Interviewer: The target is the endonuclease-reverse transcriptase from Obtectomera: MELEKQTTTITQNITDTLMRTIDDKIQPLLEENKHLKSEVQTLNRKVKYLEEMNKKNNIILHGVKETENNYAKLFNIITDILQKMNVKIEKYEINKYYRLGKKQDESKIRPILISFTSYQRKAEIMKNKAKMPPKIFLTEDFSKEKLELRKNLQQQLKEEREKGNEAYIKNNKLIVRGKPEAEKRKREISMSPRNIQKQPNSTEGNNLIAPSKMHKTDAFAYMRARSFSLAEKQTQPHKA

The starting minibinder is: MTLEEMIDMLDNPENFTEEEYDEMFEEFQERMKEYDEDDESFNQQLDIVFFKLAELAEELAKRKKKKQ

Structure prediction before any mutation:
């Protein structure tokens, strides 16, 4: 009776004291942990920003056969390719260049990283990307995080366009404009006699091309048929 | 063929033969001629198709080595 109450009171007092002592020791550590986590987040953002600034002047050339036997020959290969793109590069405009990765797989062509001293020069080269020689491809030097962001943006763009929304990517952000005017245009088109005009510049068949849900076998058959049709127009006999 | 269609097909690289890879790469090069520096959506898709083709080429090369 009295002993049971006394034991319960003592146990409660010890438990309360212990819990307060634990809280007093833990609270400063929790605050420091929270502060350190915030500092780590800030530093991570800074590192990512600096990493991207360091890479912004870089391009990567893919598909360039490894015919060079030294650093100077690699430079000549690079400038020759850029010259074919109508871009004349002087040696002082390139900060560094080298093959990426190790020379282990002879069937695999290692990409070339090229760092320019000027962003304007890198941007000019990127504008001429369509002038690349055959089998050569030019990309920017993106971090893993940025490559993943771009992949996610493309998935989001596809999803929004499947919903019927107008969407595009600008400055690595998805911009969605909501429902397009297609539903209003469908109603207005049924009222418009504009198709009576014989002008070919407004043909109604502009979307009759290959369906987007084409199976692989059908897609390759379509591409072969297109190529065969172009070759038939030449009508020249081949020489054995 | 659109770049989006090419991406969808290349998501299943197991089904490609070496000849189909070559034809897809030629189609990719035709689409690259339509490059517009201001069209970020198209430009990102060009890069994606290229990297998927590069991965497919690596897989095809591995298939050849397994015959040794």
């Amino acid at each position: 009776m009295e002993l049971e109450k006394q034991t319960t009171t003592i146990t409660q007092n010890i438990t309360d004291t212990l819990m307060r002592t634990i809280d007093d020791k833990i609270q400063p550590l929790l605050e420091e942990n929270k502060h350190l986590k915030s500092e780590v987040q800030t530093l991570n953002r800074k590192v990512k920003y600096l990493e991207e600034m360091n890479k912004k002047n870089n391009i990567i050339l893919h598909g360039v056969k490894e015919t060079e036997n030294n650093y100077a020959k690699l430079f000549n290969i690079i400038t020759d390719i850029l010259q074919k793109m109508n871009v004349k590069i002087e040696k002082y405009e390139i900060n560094k260049y080298y093959r990426l990765g190790k020379k282990q797989d002879e069937s695999k062509i290692r990409p070339i990283l090229i760092s320019f001293t000027s962003y304007q020069r890198k941007a000019e080269i990127m504008k001429n990307k369509a002038k690349m020689p055959p089998k050569i491809f030019l990309t920017e030097d993106f971090s893993k995080e940025k490559l993943e962001l771009r992949k996610n943006l493309q998935q989001q763009l596809k999803e929004e366009r499947e919903k019927g929304n107008e969407a595009y990517i600008k400055n690595n952000k998805l911009i969605v404009r909501g429902k397009p005017e297609a539903e209003k245009r469908k109603r207005e088109i049924s009222m418009s006699p504009r198709n009576i005009q014989k002008q070919p510049n407004s043909t109604e068949g502009n979307n009759l091309i290959a369906p987007s849900k084409m199976h692989k076998t059908d897609a390759f058959a379509y591409m072969r048929a297109r190529s065969f049709s172009l070759a038939e127009k030449q009508t020249q006999p081949h020489k054995a | 063929m659109t770049l989006e269609e090419m991406i969808d097909m290349l998501d299943n690289p197991e089904n490609f033969t070496e000849e189909e890879y070559d034809e897809m790469f030629e189609e990719f090069q035709e689409r690259m001629k339509e490059y517009d520096e201001d069209d970020e959506s198209f430009n990102q898709q060009l890069d994606i198709v290229f990297f998927k083709l590069a991965e497919l080429a690596e897989e095809l090369a591995k298939r050849k080595k397994k015959k040794q």

Designer: All structures and outcomes here are computed predictions, not measurements.

Interviewer: What does the binder mutation p.Phe50His do?

Designer: Predicted affinity is far lower, so the starting design remains the parent, the best so far. Phe50, in helix 3, rests against the target's His62 and Phe137, whereas the histidine version cannot be placed reliably. A smaller, more polar ring probably suits this aromatic patch poorly.

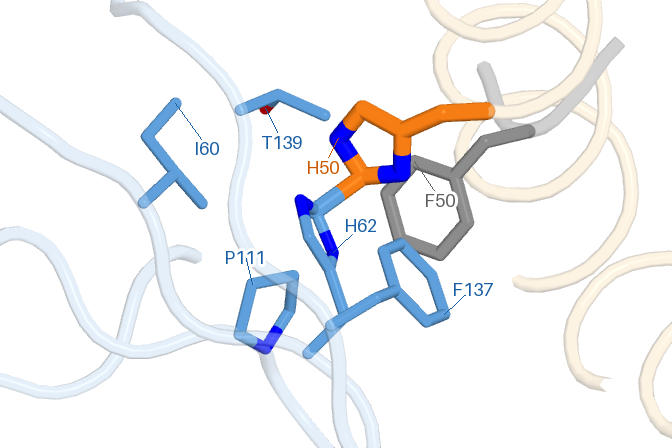
Binder mutation p.Phe50His near target His62, Phe137 and Thr139, with the old side chain gray, the new one orange and target residues blue. The close-ups each come from a single predicted structure, whose polar contacts are dashed; only those that persist from model to model count as bonds in the text.

Interviewer: And p.Gln44Leu, in the same helix?

Designer: The modelled interaction gets stronger, and this becomes the parent. Gln44 lies against the target's Arg150, Gln154 and Ile169, hydrogen bonding to Gln154. Leucine gives up that bond, keeps those neighbours and adds target Leu153, suggesting that the site favors a nonpolar side chain. Target Gln154 also gains contact with binder Ile7 and loses a backbone hydrogen bond from binder Ser41.

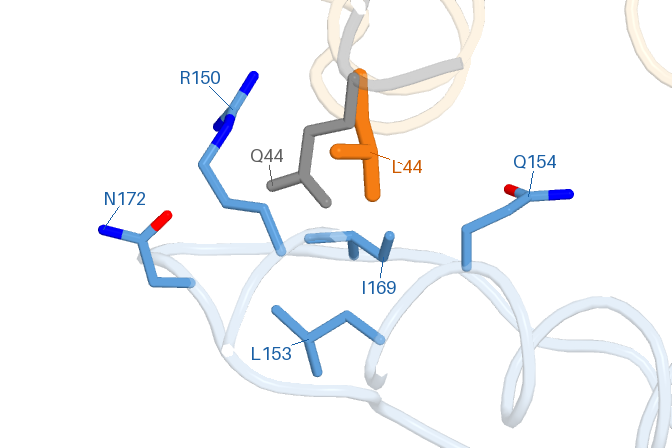
Binder mutation p.Gln44Leu with target Arg150, Leu153, Gln154 and Ile169.

Interviewer: How does p.Met32Tyr/p.Glu40Gln fare?

Designer: Predicted affinity increases, and both mutations carry forward. In helix 2, Tyr32 keeps methionine's contact with target Phe137, adds target Lys129 and hydrogen bonds to the backbone of target Leu138. In helix 3, Gln40 still touches the target's Ile169 and Lys170 and bonds to the Asn171 backbone, but loses glutamate's bond to the Lys170 backbone. The binder shifts, bringing its Phe25 and Gln29 against target Phe137. Tyrosine's combination of ring and hydroxyl may help, but neither mutation can be credited alone.

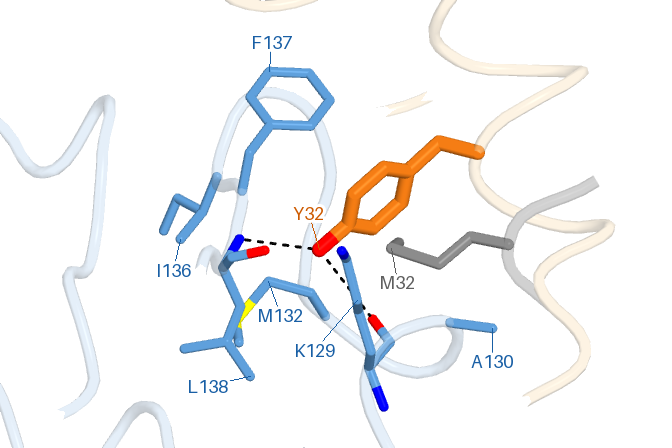
Binder mutation p.Met32Tyr with target Lys129, Met132, Phe137 and Leu138.

Interviewer: What about p.Met9Gln, in helix 1?

Designer: Predicted affinity is about the same, so the parent stays. Met9 touches the target's Phe220 and Met223, while glutamine finds no lasting partner. As the binder moves, its Phe51 reaches target Leu147. Either the methionine contacts matter little or the rearrangement compensates.

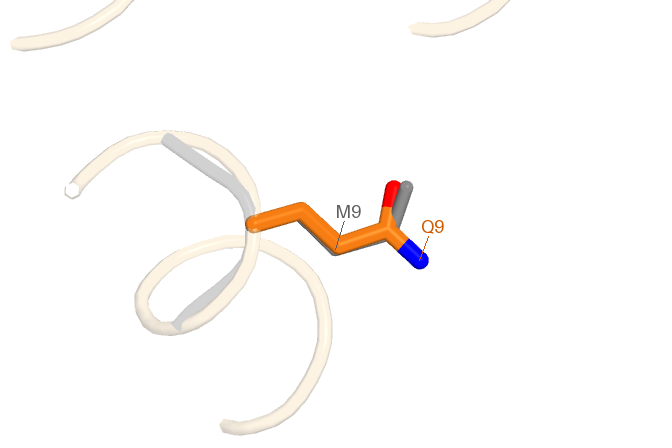
Binder mutation p.Met9Gln, with the old binder overlaid on the new pose and no target residue near enough to draw.

Interviewer: What comes of p.Gln29Arg/p.Asp47Glu?

Designer: The modelled interaction gets much weaker, and both are dropped. In the parent, Gln29 in helix 2 bonds to the backbone of target Lys135 and touches target Phe137. Asp47, in helix 3, forms salt bridges with the target's Lys129 and Arg150. The new design has no dependable placement. Arginine may be unwelcome near lysines, or glutamate too long for those bridges; the effects cannot be separated.

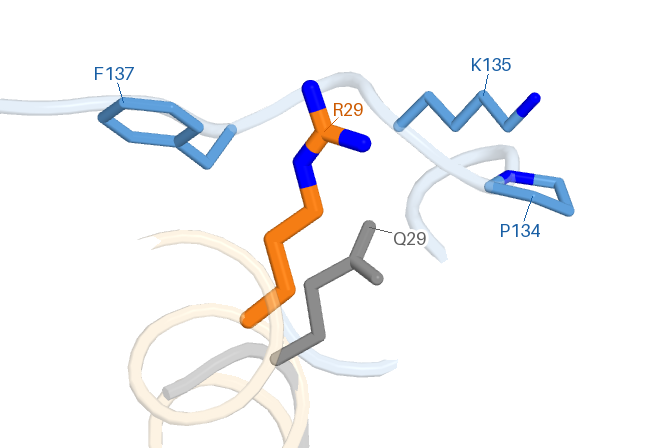
Binder mutation p.Gln29Arg with target Pro134, Lys135 and Phe137.

Interviewer: And p.Tyr32Glu?

Designer: Predicted affinity decreases sharply, so tyrosine stays. Its contacts with the target's Lys129, Phe137 and Leu138 give way to an uncertain binding arrangement. Glutamate could in principle pair with the lysine, but it probably cannot replace the ring's broad surface, and burying a charge is costly.

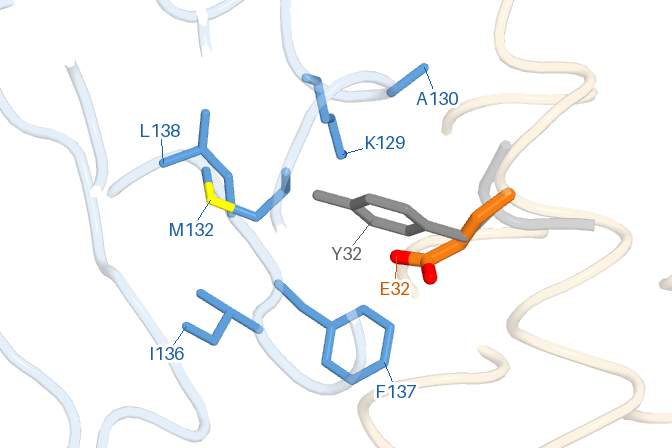
Binder mutation p.Tyr32Glu, overlaid on the parent's pose, with target Lys129, Phe137 and Leu138.

Interviewer: What happens with p.Ile7Ser, in helix 1?

Designer: Predicted affinity is much lower, and the parent is kept. Ile7 leans on target Gln154, and with serine the complex becomes uncertain. Serine is small and polar, so it may remove packing that supports the interface or the binder's own fold.

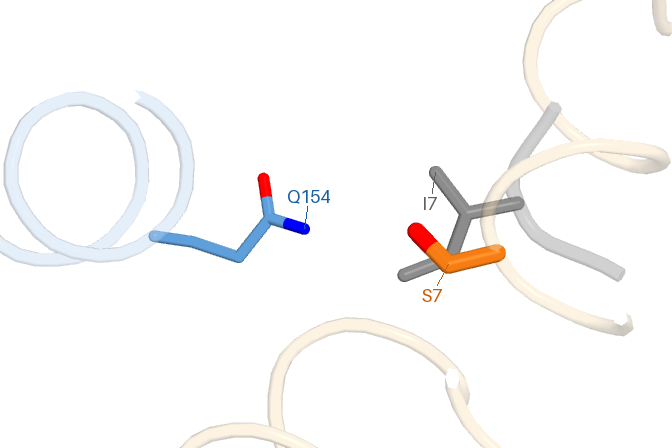
Binder mutation p.Ile7Ser with target Gln154.

Interviewer: How about p.Glu5Asp/p.Thr17Ser?

Designer: The modelled interaction gets far weaker, so neither is retained. Neither Glu5 in helix 1 nor Thr17 in the following loop touches the target consistently, and the new design cannot be positioned with confidence. The contacts do not explain this result. Aspartate's lower helix propensity is one possibility.

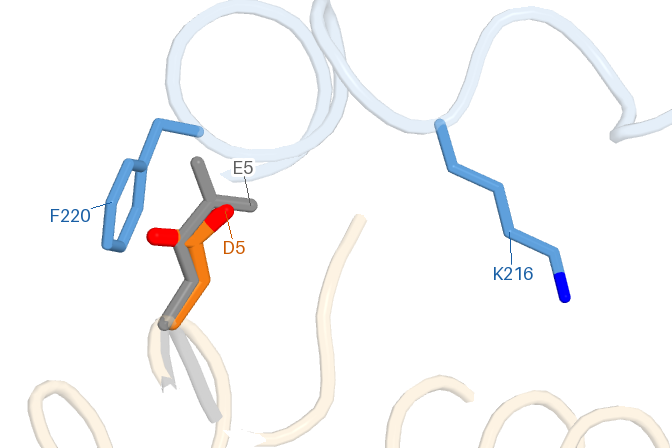
Binder mutation p.Glu5Asp, overlaid on the parent's pose, with target Lys216 and Phe220.

Interviewer: What does p.Ser41Thr do in helix 3?

Designer: Predicted affinity is higher, making this the parent. Both serine and threonine hydrogen bond to the backbone of target Ile169. The binder shifts, and its positions 40 and 41 actually lose their packing against that residue, so the contacts offer no clear reason for the gain. Threonine's branching might steady the hydroxyl.

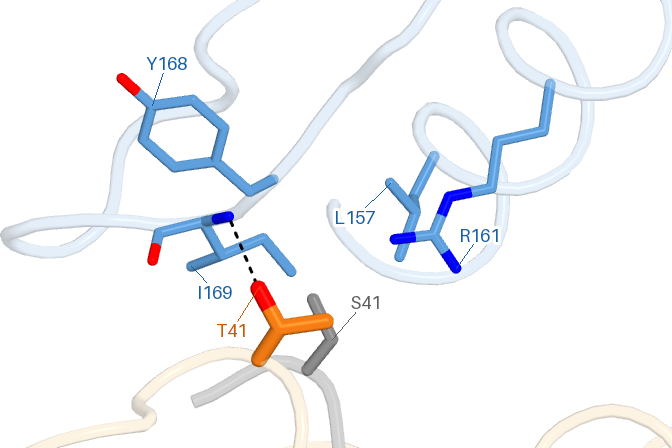
Binder mutation p.Ser41Thr with target Leu157, Arg161, Tyr168 and Ile169.

Interviewer: And p.Ala54Gln, further along that helix?

Designer: Predicted affinity is essentially unchanged, so alanine stays. It has no consistent target contact, and although the binder moves, the longer glutamine only grazes target His62, apparently too little to matter.

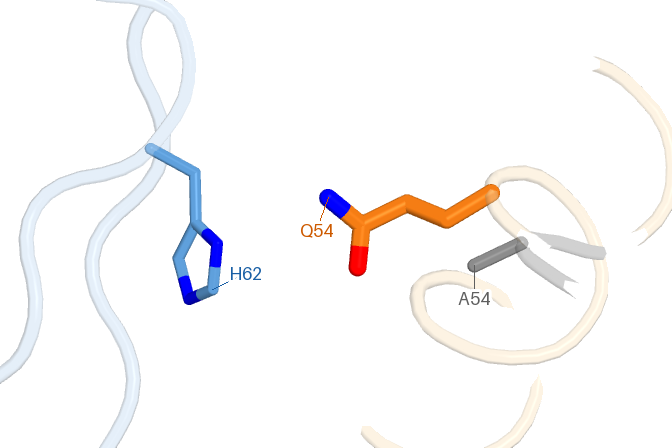
Binder mutation p.Ala54Gln with target His62.

Interviewer: How does p.Gln29Asn compare with the parent?

Designer: The modelled interaction is about as strong, and the parent stands. The shorter asparagine keeps contact with target Phe137 but loses the bond to the backbone of target Lys135. After a shift, the binder's Asn15, Glu23 and Asp47 meet the target's Lys216, Arg224 and Phe142, respectively, which may offset any loss.

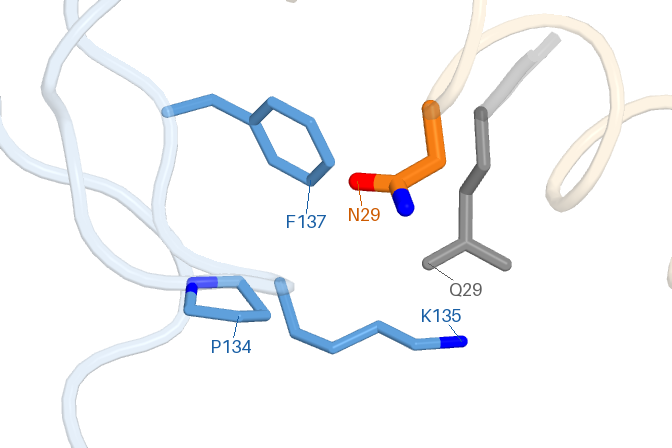
Binder mutation p.Gln29Asn with target Pro134, Lys135 and Phe137.

Interviewer: What about p.Gln29Ala/p.Ala54Gln?

Designer: Predicted affinity holds roughly level, and neither is adopted. Ala29 still touches target Phe137 without bonding to target Lys135, while Gln54 has no steady partner. The binder shifts and its Asp47 again meets target Phe142. The hydrogen bond from position 29 therefore looks dispensable.

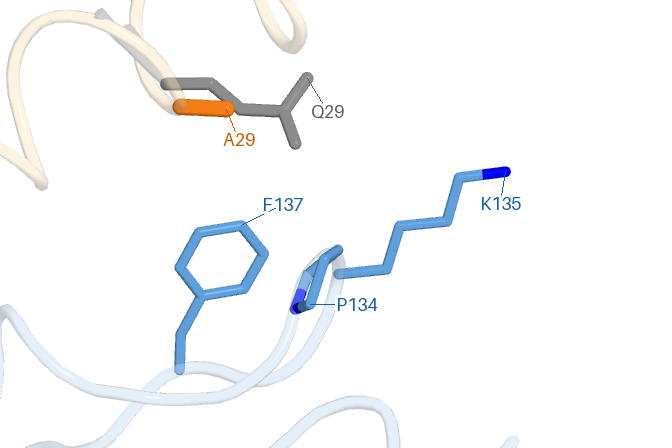
Binder mutation p.Gln29Ala with target Pro134, Lys135 and Phe137.

Interviewer: What follows from p.Phe50Pro?

Designer: Predicted affinity decreases, so phenylalanine remains. Proline keeps the target's Phe137 and Thr139 but loses His62. In the shifted complex, binder Asp47 loses its salt bridge to target Lys129, and binder Tyr32 its bond to that lysine's backbone, although binder Glu55 gains a bridge to target Lys151. Proline offers less surface and may distort helix 3.

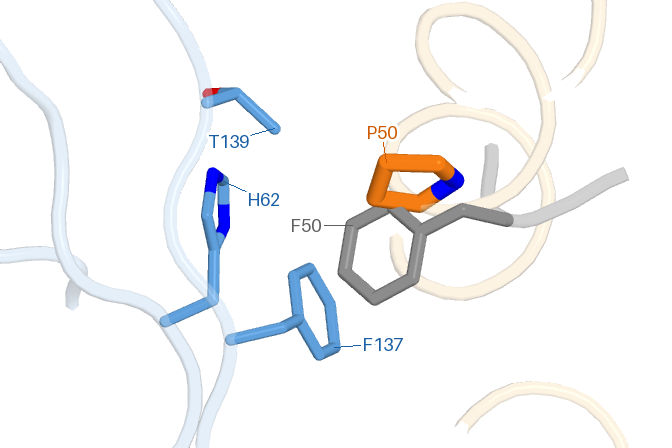
Binder mutation p.Phe50Pro with target His62, Phe137 and Thr139.

Interviewer: And p.Glu23Lys/p.Phe50Tyr?

Designer: Here the modelled interaction gets weaker, and the parent is unchanged. In helix 2, Lys23 loses glutamate's contact with target Phe220. Tyr50 keeps phenylalanine's neighbours, adding a hydrogen bond to target His62 and contact with target Tyr222. However, the binder moves, its Gln29 leaves the target's Lys135 and Phe137, and its Asp47 loses the bridge to target Lys129. Those losses may outweigh the additions, and either mutation could be responsible.

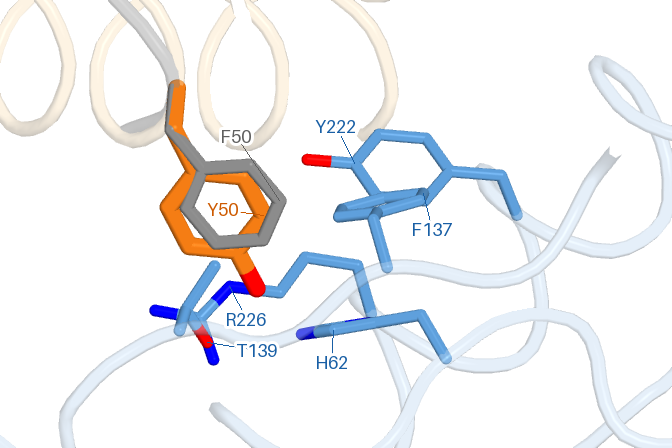
Binder mutation p.Phe50Tyr, with the old binder overlaid on the new pose, beside target His62, Phe137, Thr139 and Tyr222.

Interviewer: How does p.Pro13Glu/p.Ala54Gln fare?

Designer: There is little change in predicted affinity, so the parent stays. Pro13, in a loop, has no regular target contact, whereas Glu13 lies against target Lys216 and bonds to its backbone. The shifted binder's Met9, Glu14 and Asn15 also engage that lysine, while Gln54 just brushes target His62. Polar contacts on a loop may gain little over contacts with water.

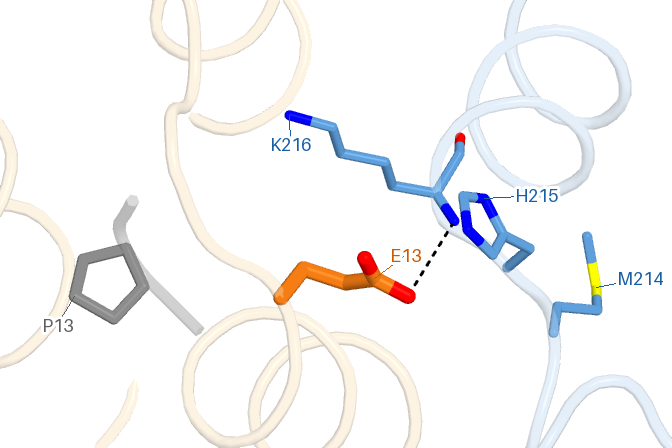
Binder mutation p.Pro13Glu, with the old binder overlaid on the new pose, beside target Met214, His215 and Lys216.

Interviewer: Which design is best overall?

Designer: The one carrying p.Met32Tyr/p.Glu40Gln/p.Ser41Thr/p.Gln44Leu. Its predicted affinity is far higher than the starting design's, and its interface is modelled with confidence. Its sequence is: MTLEEMIDMLDNPENFTEEEYDEMFEEFQERYKEYDEDDQTFNLQLDIVFFKLAELAEELAKRKKKKQ

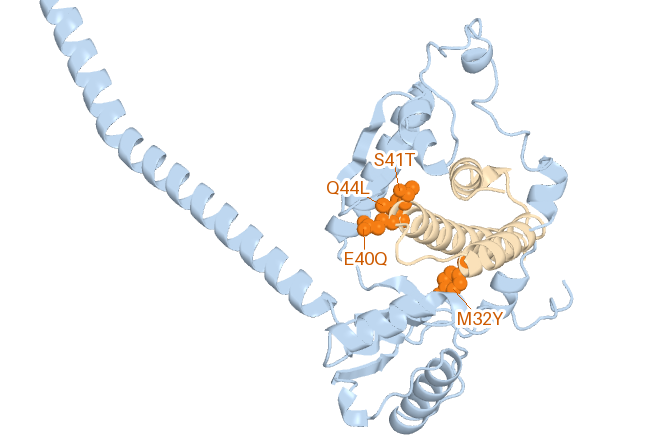
The whole final complex, with the target pale blue, the binder pale orange and side chains that differ from the start as orange spheres.

Interviewer: What does this target want from a binder?

Designer: The predictions favor aromatic side chains around target Phe137, especially binder Phe50 and Tyr32, though the tyrosine's gain comes jointly with Gln40. They favor nonpolar Leu44 and Ile7 beside target Gln154, and Thr41 bonding to the backbone of target Ile169. The best design also keeps acidic Asp47 paired with the target's Lys129 and Arg150, although its contribution is never isolated.

They disfavor histidine or proline at binder position 50, glutamate at 32 and serine at 7, along with the pairs p.Gln29Arg/p.Asp47Glu, p.Glu5Asp/p.Thr17Ser and p.Glu23Lys/p.Phe50Tyr. Glutamine at 9 or 54 and asparagine or alanine at 29 appear tolerated, while extra contacts with target Lys216 bring no clear predicted gain.